Student: What surface of the target does the binder cover?

Tutor: A mostly helical face of a winged helix-turn-helix domain-containing protein from Halobacteria, along with the tip of its C-terminal tail.

Student: The target sequence is: MASKQENEAGTNEEINWNVISYVISSHYRLAVLERLSEGPATPTRIASDTEQHVAHISRALQRLRERDQVDLLVPEDRTKGRVYGLTDEGERSWKIIDEEELL

The binder, a 118-residue nanobody, starts as: QVQLQESGGGLVQAGGSLRLSCAASGYSISSYNMGWYRQAPGKEREFVAAIYVNDRILYADSVKGRFTISRDNAKNTVYLQMNSLKPEDTAVYYCAASDWYSDDDYYWGQGTQVTVSS

Here is the predicted structure of the unmutated complex.
Amino acid sequence: MASKQENEAGTNEEINWNVISYVISSHYRLAVLERLSEGPATPTRIASDTEQHVAHISRALQRLRERDQVDLLVPEDRTKGRVYGLTDEGERSWKIIDEEELL
Amino acid sequence: QVQLQESGGGLVQAGGSLRLSCAASGYSISSYNMGWYRQAPGKEREFVAAIYVNDRILYADSVKGRFTISRDNAKNTVYLQMNSLKPEDTAVYYCAASDWYSDDDYYWGQGTQVTVSS
């Protein structure tokens, strides 16, 4: 009953609590989502901006990508300039997480 | 390293209550985000409730108002009080832990069966 299913045509989508709980359980995953909410970035740039080691950032990006929260915005075979951004689902997740700060 | 053991599952009639326990060993739960997930036959494992290291609590909408998560750091145990149980709550309930400072996936318990009969 408490699901945020569409109660009216074209409104709120159901909240994916599996994803939200997963993101906020790790400071690496949270840091990535937060940083990408400010715009696309490479793993190296995210690591620098969040003061985290790039290996942790890269793994967090992989796990978030597996869950449709981020996506690679350049061709997969690119070796440099692998820019990531939030998907529509990632933007939605961040919005909910930002609101949870108030709870 | 973290070992989690759930207990307290069983068969209960609709409208009844159960209290699940998740005893942790190997590490103190005070430094972990702790949570409960459940999986019904043929469905994906779904989030139920979590209590985070800063004591913030999160519930799935489907259980809010009926379930209460709590923890006892001295006993290294997390609880899920489940009230007003419904047949759709029938599932295997898993305790989960995540280290805030790790990029590893969840550590999972073995699960405890909850069956709510109508």

Tutor: Numbering runs sequentially along each chain, without an antibody scheme. All structures and outcomes here are computed predictions, untested by experiment.

Student: In the first trial, is the binder's Trp100Tyr/Asp103Asn variant predicted to retain less affinity than the starting design?

Tutor: No, it is predicted to hold more, and becomes the running best. The start has no reliable placement on the target. Now, in CDR3, Tyr100 lies against target Ser25, Ser26, His27 and Leu30, with a backbone-to-backbone hydrogen bond to His27. Asn103 meets target Tyr28 and Arg59 and hydrogen-bonds to the His56 backbone. This trial cannot divide the credit between them.

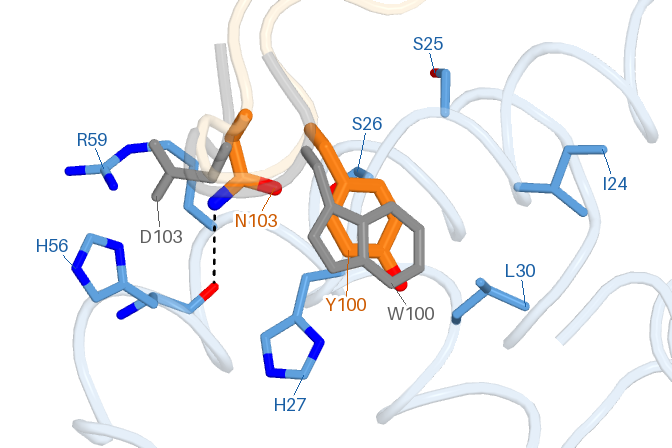
Trp100Tyr/Asp103Asn near target Ser25, His27, His56 and Arg59, with old side chains gray, new ones orange and target residues blue. Throughout, dashed lines are the polar contacts of just the one model drawn; the text goes by what most predictions agree on, which may be fewer bonds.

Student: Does Tyr32Leu, in CDR1, make modelled binding less or more avid?

Tutor: About equally avid, so Tyr32 stays. Neither side chain keeps a steady hold on the target, so there seems little to gain or lose.

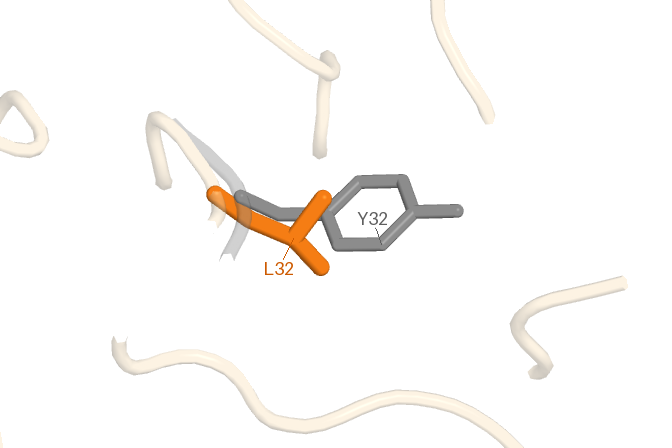
Tyr32Leu, with no target residue close enough to draw.

Student: How does Asn33Pro, next door, fare against the running best?

Tutor: It fares worse in the prediction and is dropped. Asn33 hydrogen-bonds to the backbone of target Ser25, whereas the proline variant has no dependable pose. Proline cannot donate that bond and restricts the backbone, which may distort CDR1.

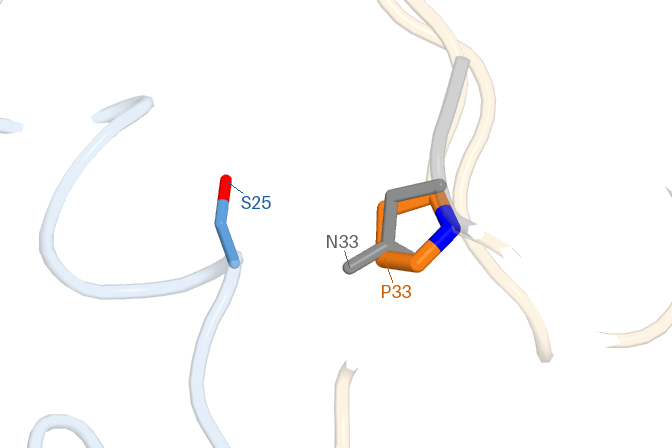
Asn33Pro beside target Ser25.

Student: Is the target expected to be bound less tightly after Tyr59Phe, in CDR2?

Tutor: No, about equally tightly, and Tyr59 stays. Either ring only grazes target Trp17, so the hydroxyl appears dispensable.

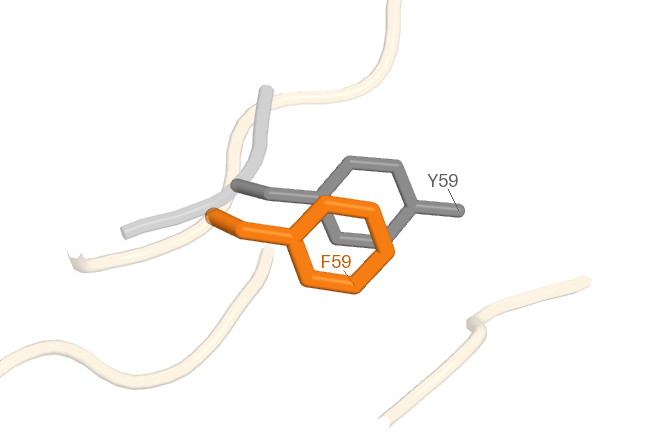
Tyr59Phe, with no target residue within drawing range.

Student: Does Ile57Thr, also in CDR2, retain less predicted affinity?

Tutor: Yes, less, so it is set aside. Ile57 has no steady target contact, yet with threonine the pose becomes uncertain. The contacts don't explain this.

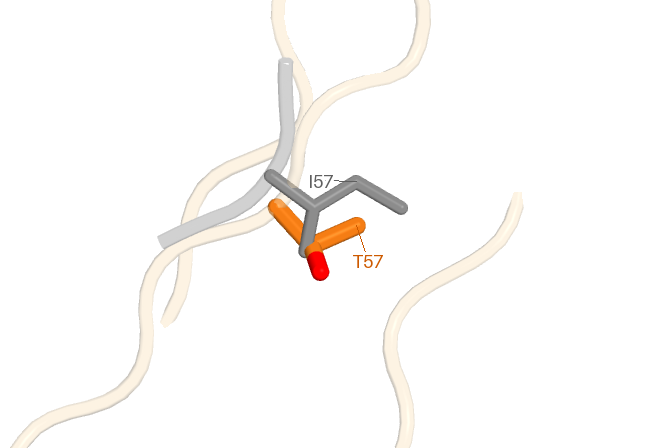
Ile57Thr, with no target residue near enough to show.

Student: Is Tyr106Phe, in CDR3, modelled to bind less or more avidly?

Tutor: More avidly, and it is carried forward. Tyr106 hydrogen-bonds to the backbone of target Ser21 and rests on Ser25. Phenylalanine gives up that bond but lies against both Tyr22 and Ser25. Without the hydroxyl, the ring may settle better beside the target's aromatic side chain.

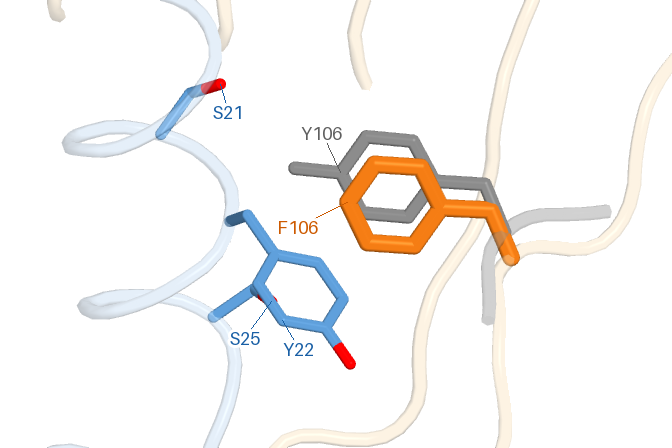
Tyr106Phe with target Ser21, Tyr22 and Ser25.

Student: How does Asn33Phe fare in the prediction?

Tutor: It fares better and joins the running best. Asparagine's hydrogen bond to target Ser25 gives way to a ring spread over Ser21, Ile24 and Ser25. Binder Tyr52 also leaves Ser25 for target Leu102, and binder Arg56 reaches Leu103. Broad nonpolar coverage seems worth more here than one polar bond.

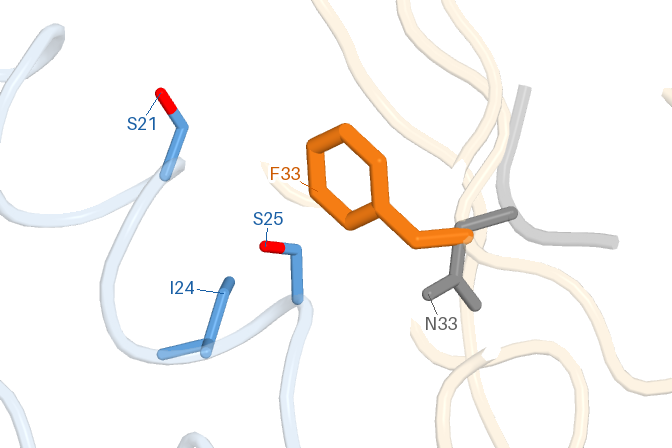
Asn33Phe with target Ser21, Ile24 and Ser25.

Student: Will modelled binding be less tight after the reversion Asn103Asp?

Tutor: No, about equally tight, so Asn103 stays. Aspartate forms a salt bridge with target Arg59 and still hydrogen-bonds to His56, but loses asparagine's packing against Tyr28 and Ala60. These may cancel. The result hints that Tyr100 drove the first trial's gain, though the binder has changed since.

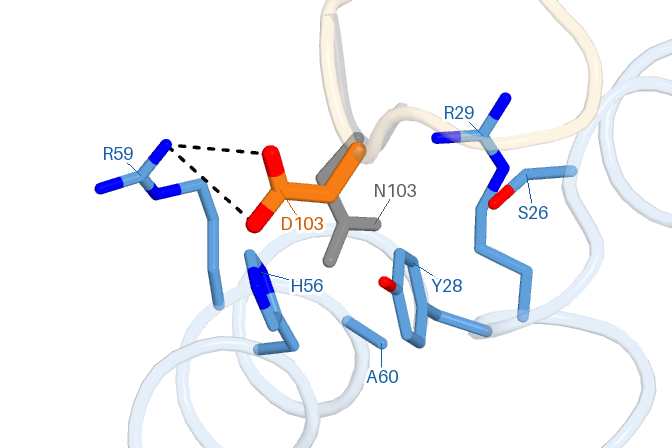
Asn103Asp among target Tyr28, His56, Arg59 and Ala60.

Student: Is Tyr52Phe, in CDR2, expected to retain less affinity?

Tutor: Yes, it is expected to retain less, and Tyr52 stays. Phenylalanine still touches target Ile24 but loses both the packing against Leu102 and the hydrogen bond to its backbone. Binder Arg56 also lets go of target Leu103. This hydroxyl probably helps secure the target's tail.

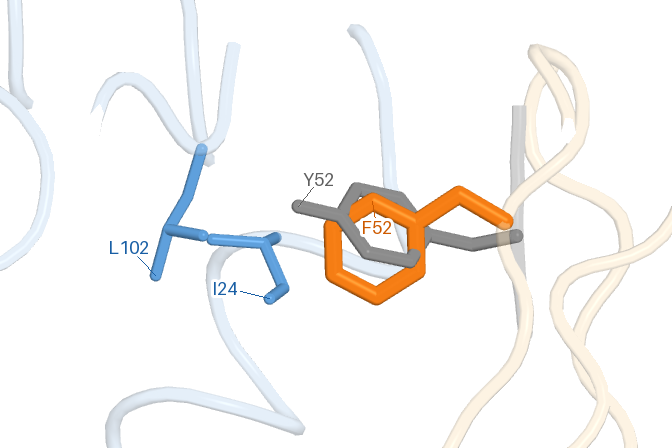
Tyr52Phe with target Ile24 and Leu102.

Student: Does Tyr100Arg give less or more avid binding in the prediction?

Tutor: About equally avid, so it is not adopted. Arginine keeps the backbone bond to target His27 and the contact with Ser25. It loses tyrosine's packing against Ser26, His27 and Leu30, but hydrogen-bonds to the Ile24 backbone, which may compensate.

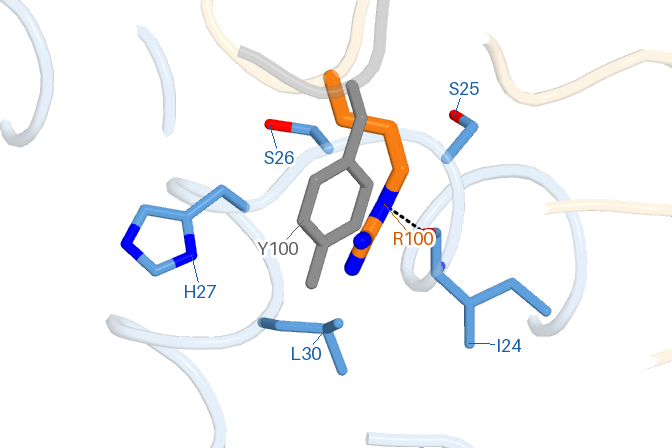
Tyr100Arg near target Ile24, Ser25, Ser26, His27 and Leu30.

Student: How does Ser102Gly, in CDR3, fare against the running best?

Tutor: About equally in the prediction, and Ser102 stays. The hydrogen bond to target Ser26 comes from the binder's backbone, so glycine makes it too.

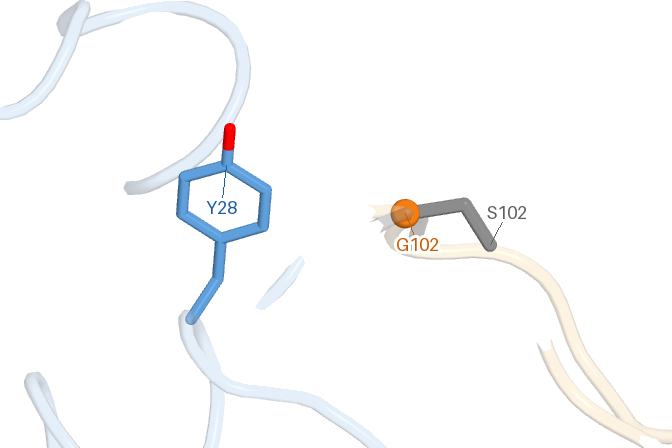
Ser102Gly near target Tyr28.

Student: Is the target predicted to be held less tightly after Asp105Glu, also in CDR3?

Tutor: No, more tightly, making this the running best. Aspartate hydrogen-bonds to target Tyr22 and forms a salt bridge with Arg63. Glutamate keeps both, packs against those two residues and adds a salt bridge with Arg67. Its extra methylene apparently supplies useful reach, despite bringing it near the like charge of target Glu66.

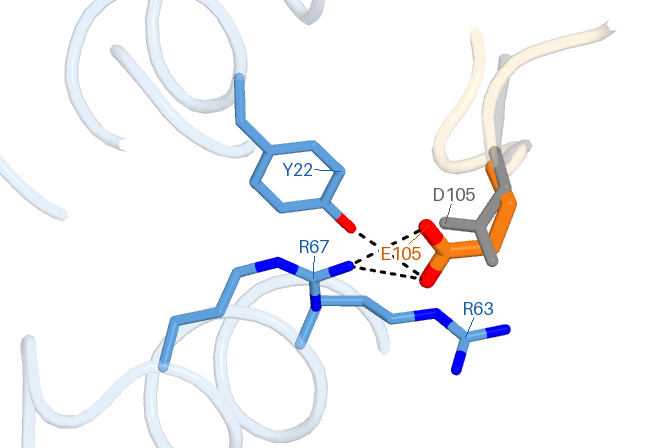
Asp105Glu with target Tyr22, Arg63 and Arg67.

Student: Does the Phe33Asn/Leu58Ala variant retain less computed affinity?

Tutor: Yes, far less, and both mutations are discarded. Asn33 regains its bond to the target's Ser25 backbone but gives up the ring's packing. In CDR2, Leu58 lies against target Trp17 and Leu102, while alanine only brushes Trp17. Lost nonpolar contact is a plausible cause. Asparagine already trails phenylalanine in an earlier trial, but alanine's share is unknown.

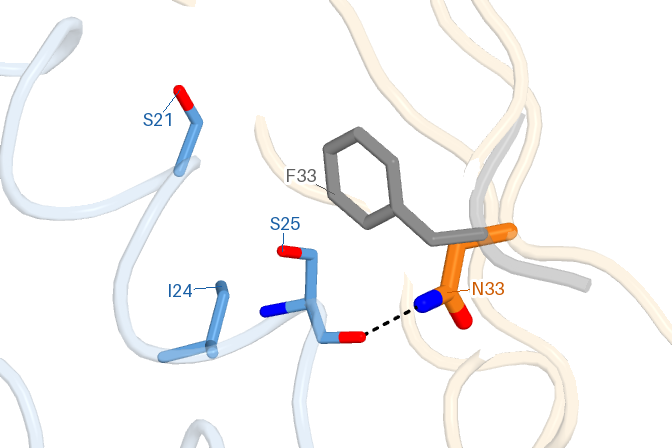
Phe33Asn/Leu58Ala, with target Ser21, Ile24 and Ser25.

Student: Is Val53Pro, in CDR2, predicted to bind less or more avidly?

Tutor: More avidly, so it is kept. Neither residue steadily touches the target, and binder Arg56 even loses contacts with target Glu101 and Leu102. The contacts don't account for the gain, though proline might stiffen the loop in a useful shape.

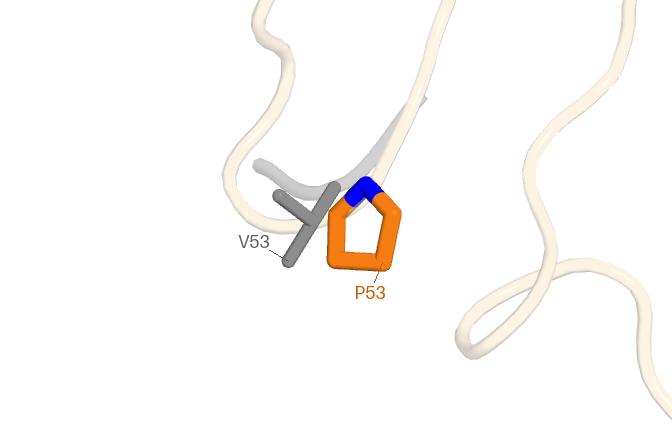
Val53Pro, with no target residue close enough to appear.

Student: How does Phe106Ser fare in the prediction?

Tutor: Far worse, so Phe106 stays. The ring's contacts with target Tyr22 and Ser25 vanish, and serine makes no lasting ones. Binder Glu105 also loses its salt bridge with target Arg63, suggesting that the ring supports its neighbour.

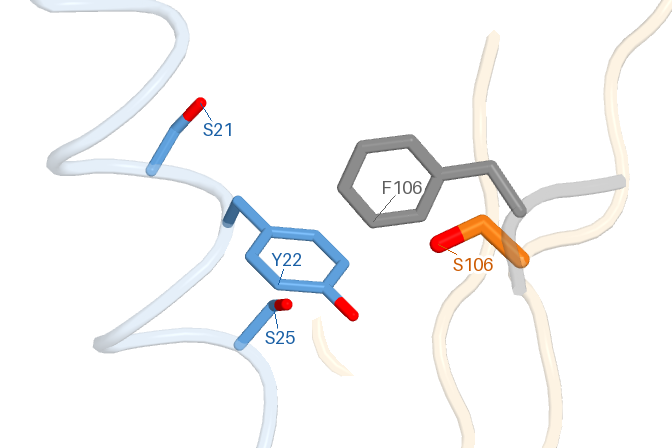
Phe106Ser near target Ser21, Tyr22 and Ser25.

Student: Will modelled binding be less tight after Phe106Ile?

Tutor: Yes, much less tight, and it is dropped. Isoleucine touches target Tyr22 and Ser25, as phenylalanine does, plus Ser21. But the pose shifts, and binder Arg45 and Phe47 lose their backbone bonds to target Asn18. Being hydrophobic seems insufficient here, and a flat ring probably fits better.

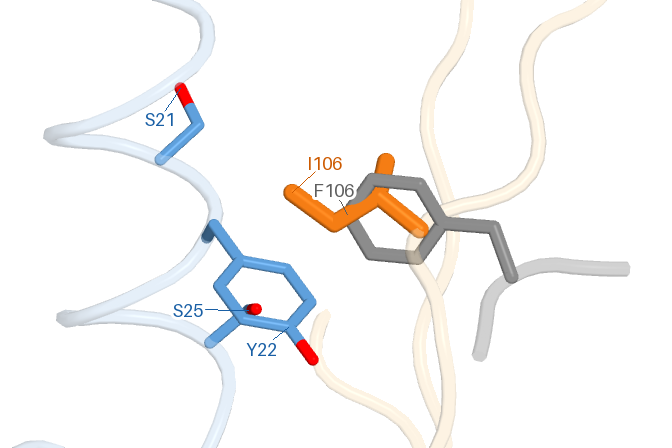
Phe106Ile against target Ser21, Tyr22 and Ser25.

Student: Does Tyr100Val retain less predicted affinity?

Tutor: Yes, far less, so Tyr100 stays. Valine keeps the backbone bond and packing with target His27 but misses Ser25, Ser26 and Leu30. Since arginine is tolerated, length may matter more here than aromaticity.

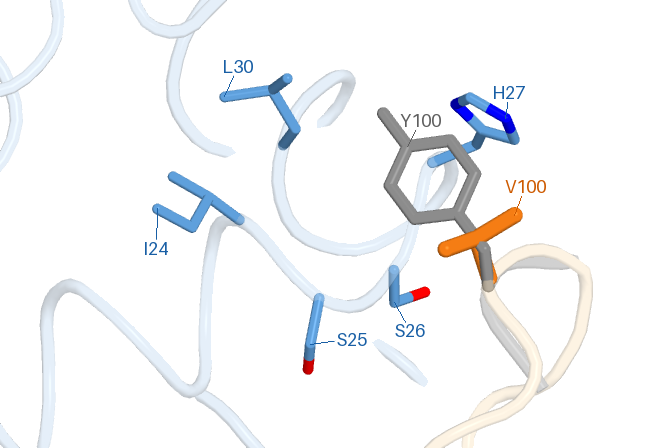
Tyr100Val near target Ser25, Ser26, His27 and Leu30.

Student: Is Ile57Leu expected to bind less or more avidly?

Tutor: Far less avidly, and Ile57 stays. Isoleucine only skims target Leu102, and leucine has no steady contact, which hardly explains so large a loss. The neighbouring binder residues Arg56, Leu58 and Ala60 lose packing with target Leu103, Ile24 and Trp17, respectively. Given the threonine result, isoleucine's particular shape and greasiness may help position this stretch.

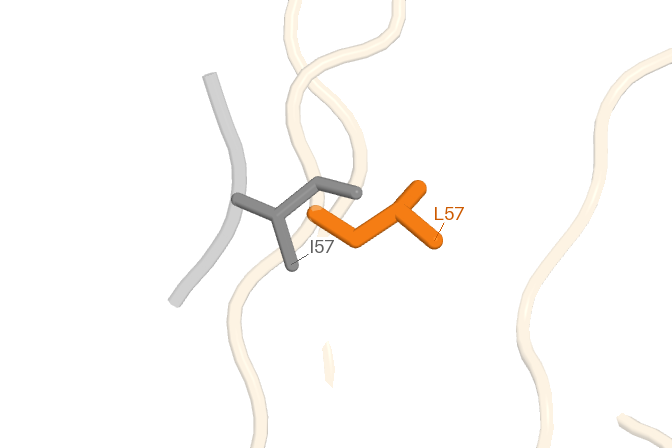
Ile57Leu, with no target residue in drawing range.

Student: Which design is best overall?

Tutor: The one carrying Asn33Phe/Val53Pro/Trp100Tyr/Asp103Asn/Asp105Glu/Tyr106Phe. It is predicted to bind far better than the start, with a confidently modelled interface.

Its sequence is: QVQLQESGGGLVQAGGSLRLSCAASGYSISSYFMGWYRQAPGKEREFVAAIYPNDRILYADSVKGRFTISRDNAKNTVYLQMNSLKPEDTAVYYCAASDYYSNDEFYWGQGTQVTVSS

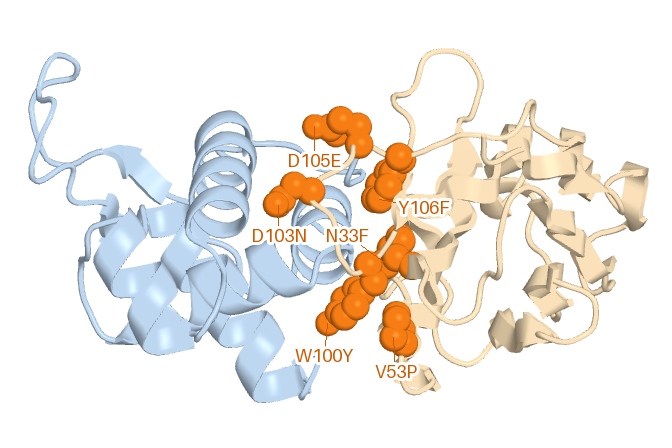
The final complex, with the target pale blue, the binder pale orange and side chains that differ from the start as orange spheres.

Student: So what does this target want from a binder?

Tutor: The predictions favor covering the target's helix from Trp17 to Ser25 with large nonpolar side chains: binder Phe33 over Ser21, Ile24 and Ser25, and binder Phe106 against Tyr22 and Ser25. Binder Phe47 and Leu58 cover target Trp17, though neither is varied alone.

Around that core, they favor a long side chain at binder position 100, whose backbone pairs with target His27, and glutamate at 105 to reach target Arg63 and Arg67. In the binder's CDR2, they favor Tyr52 with its hydroxyl for the target's tail, along with Pro53 and Ile57, which seem to act indirectly. Binder positions 32, 59, 102 and 103 tolerate the alternatives tried.

The predictions argue against proline at binder position 33, serine or isoleucine at 106, valine at 100, phenylalanine at 52, and threonine or even leucine at 57.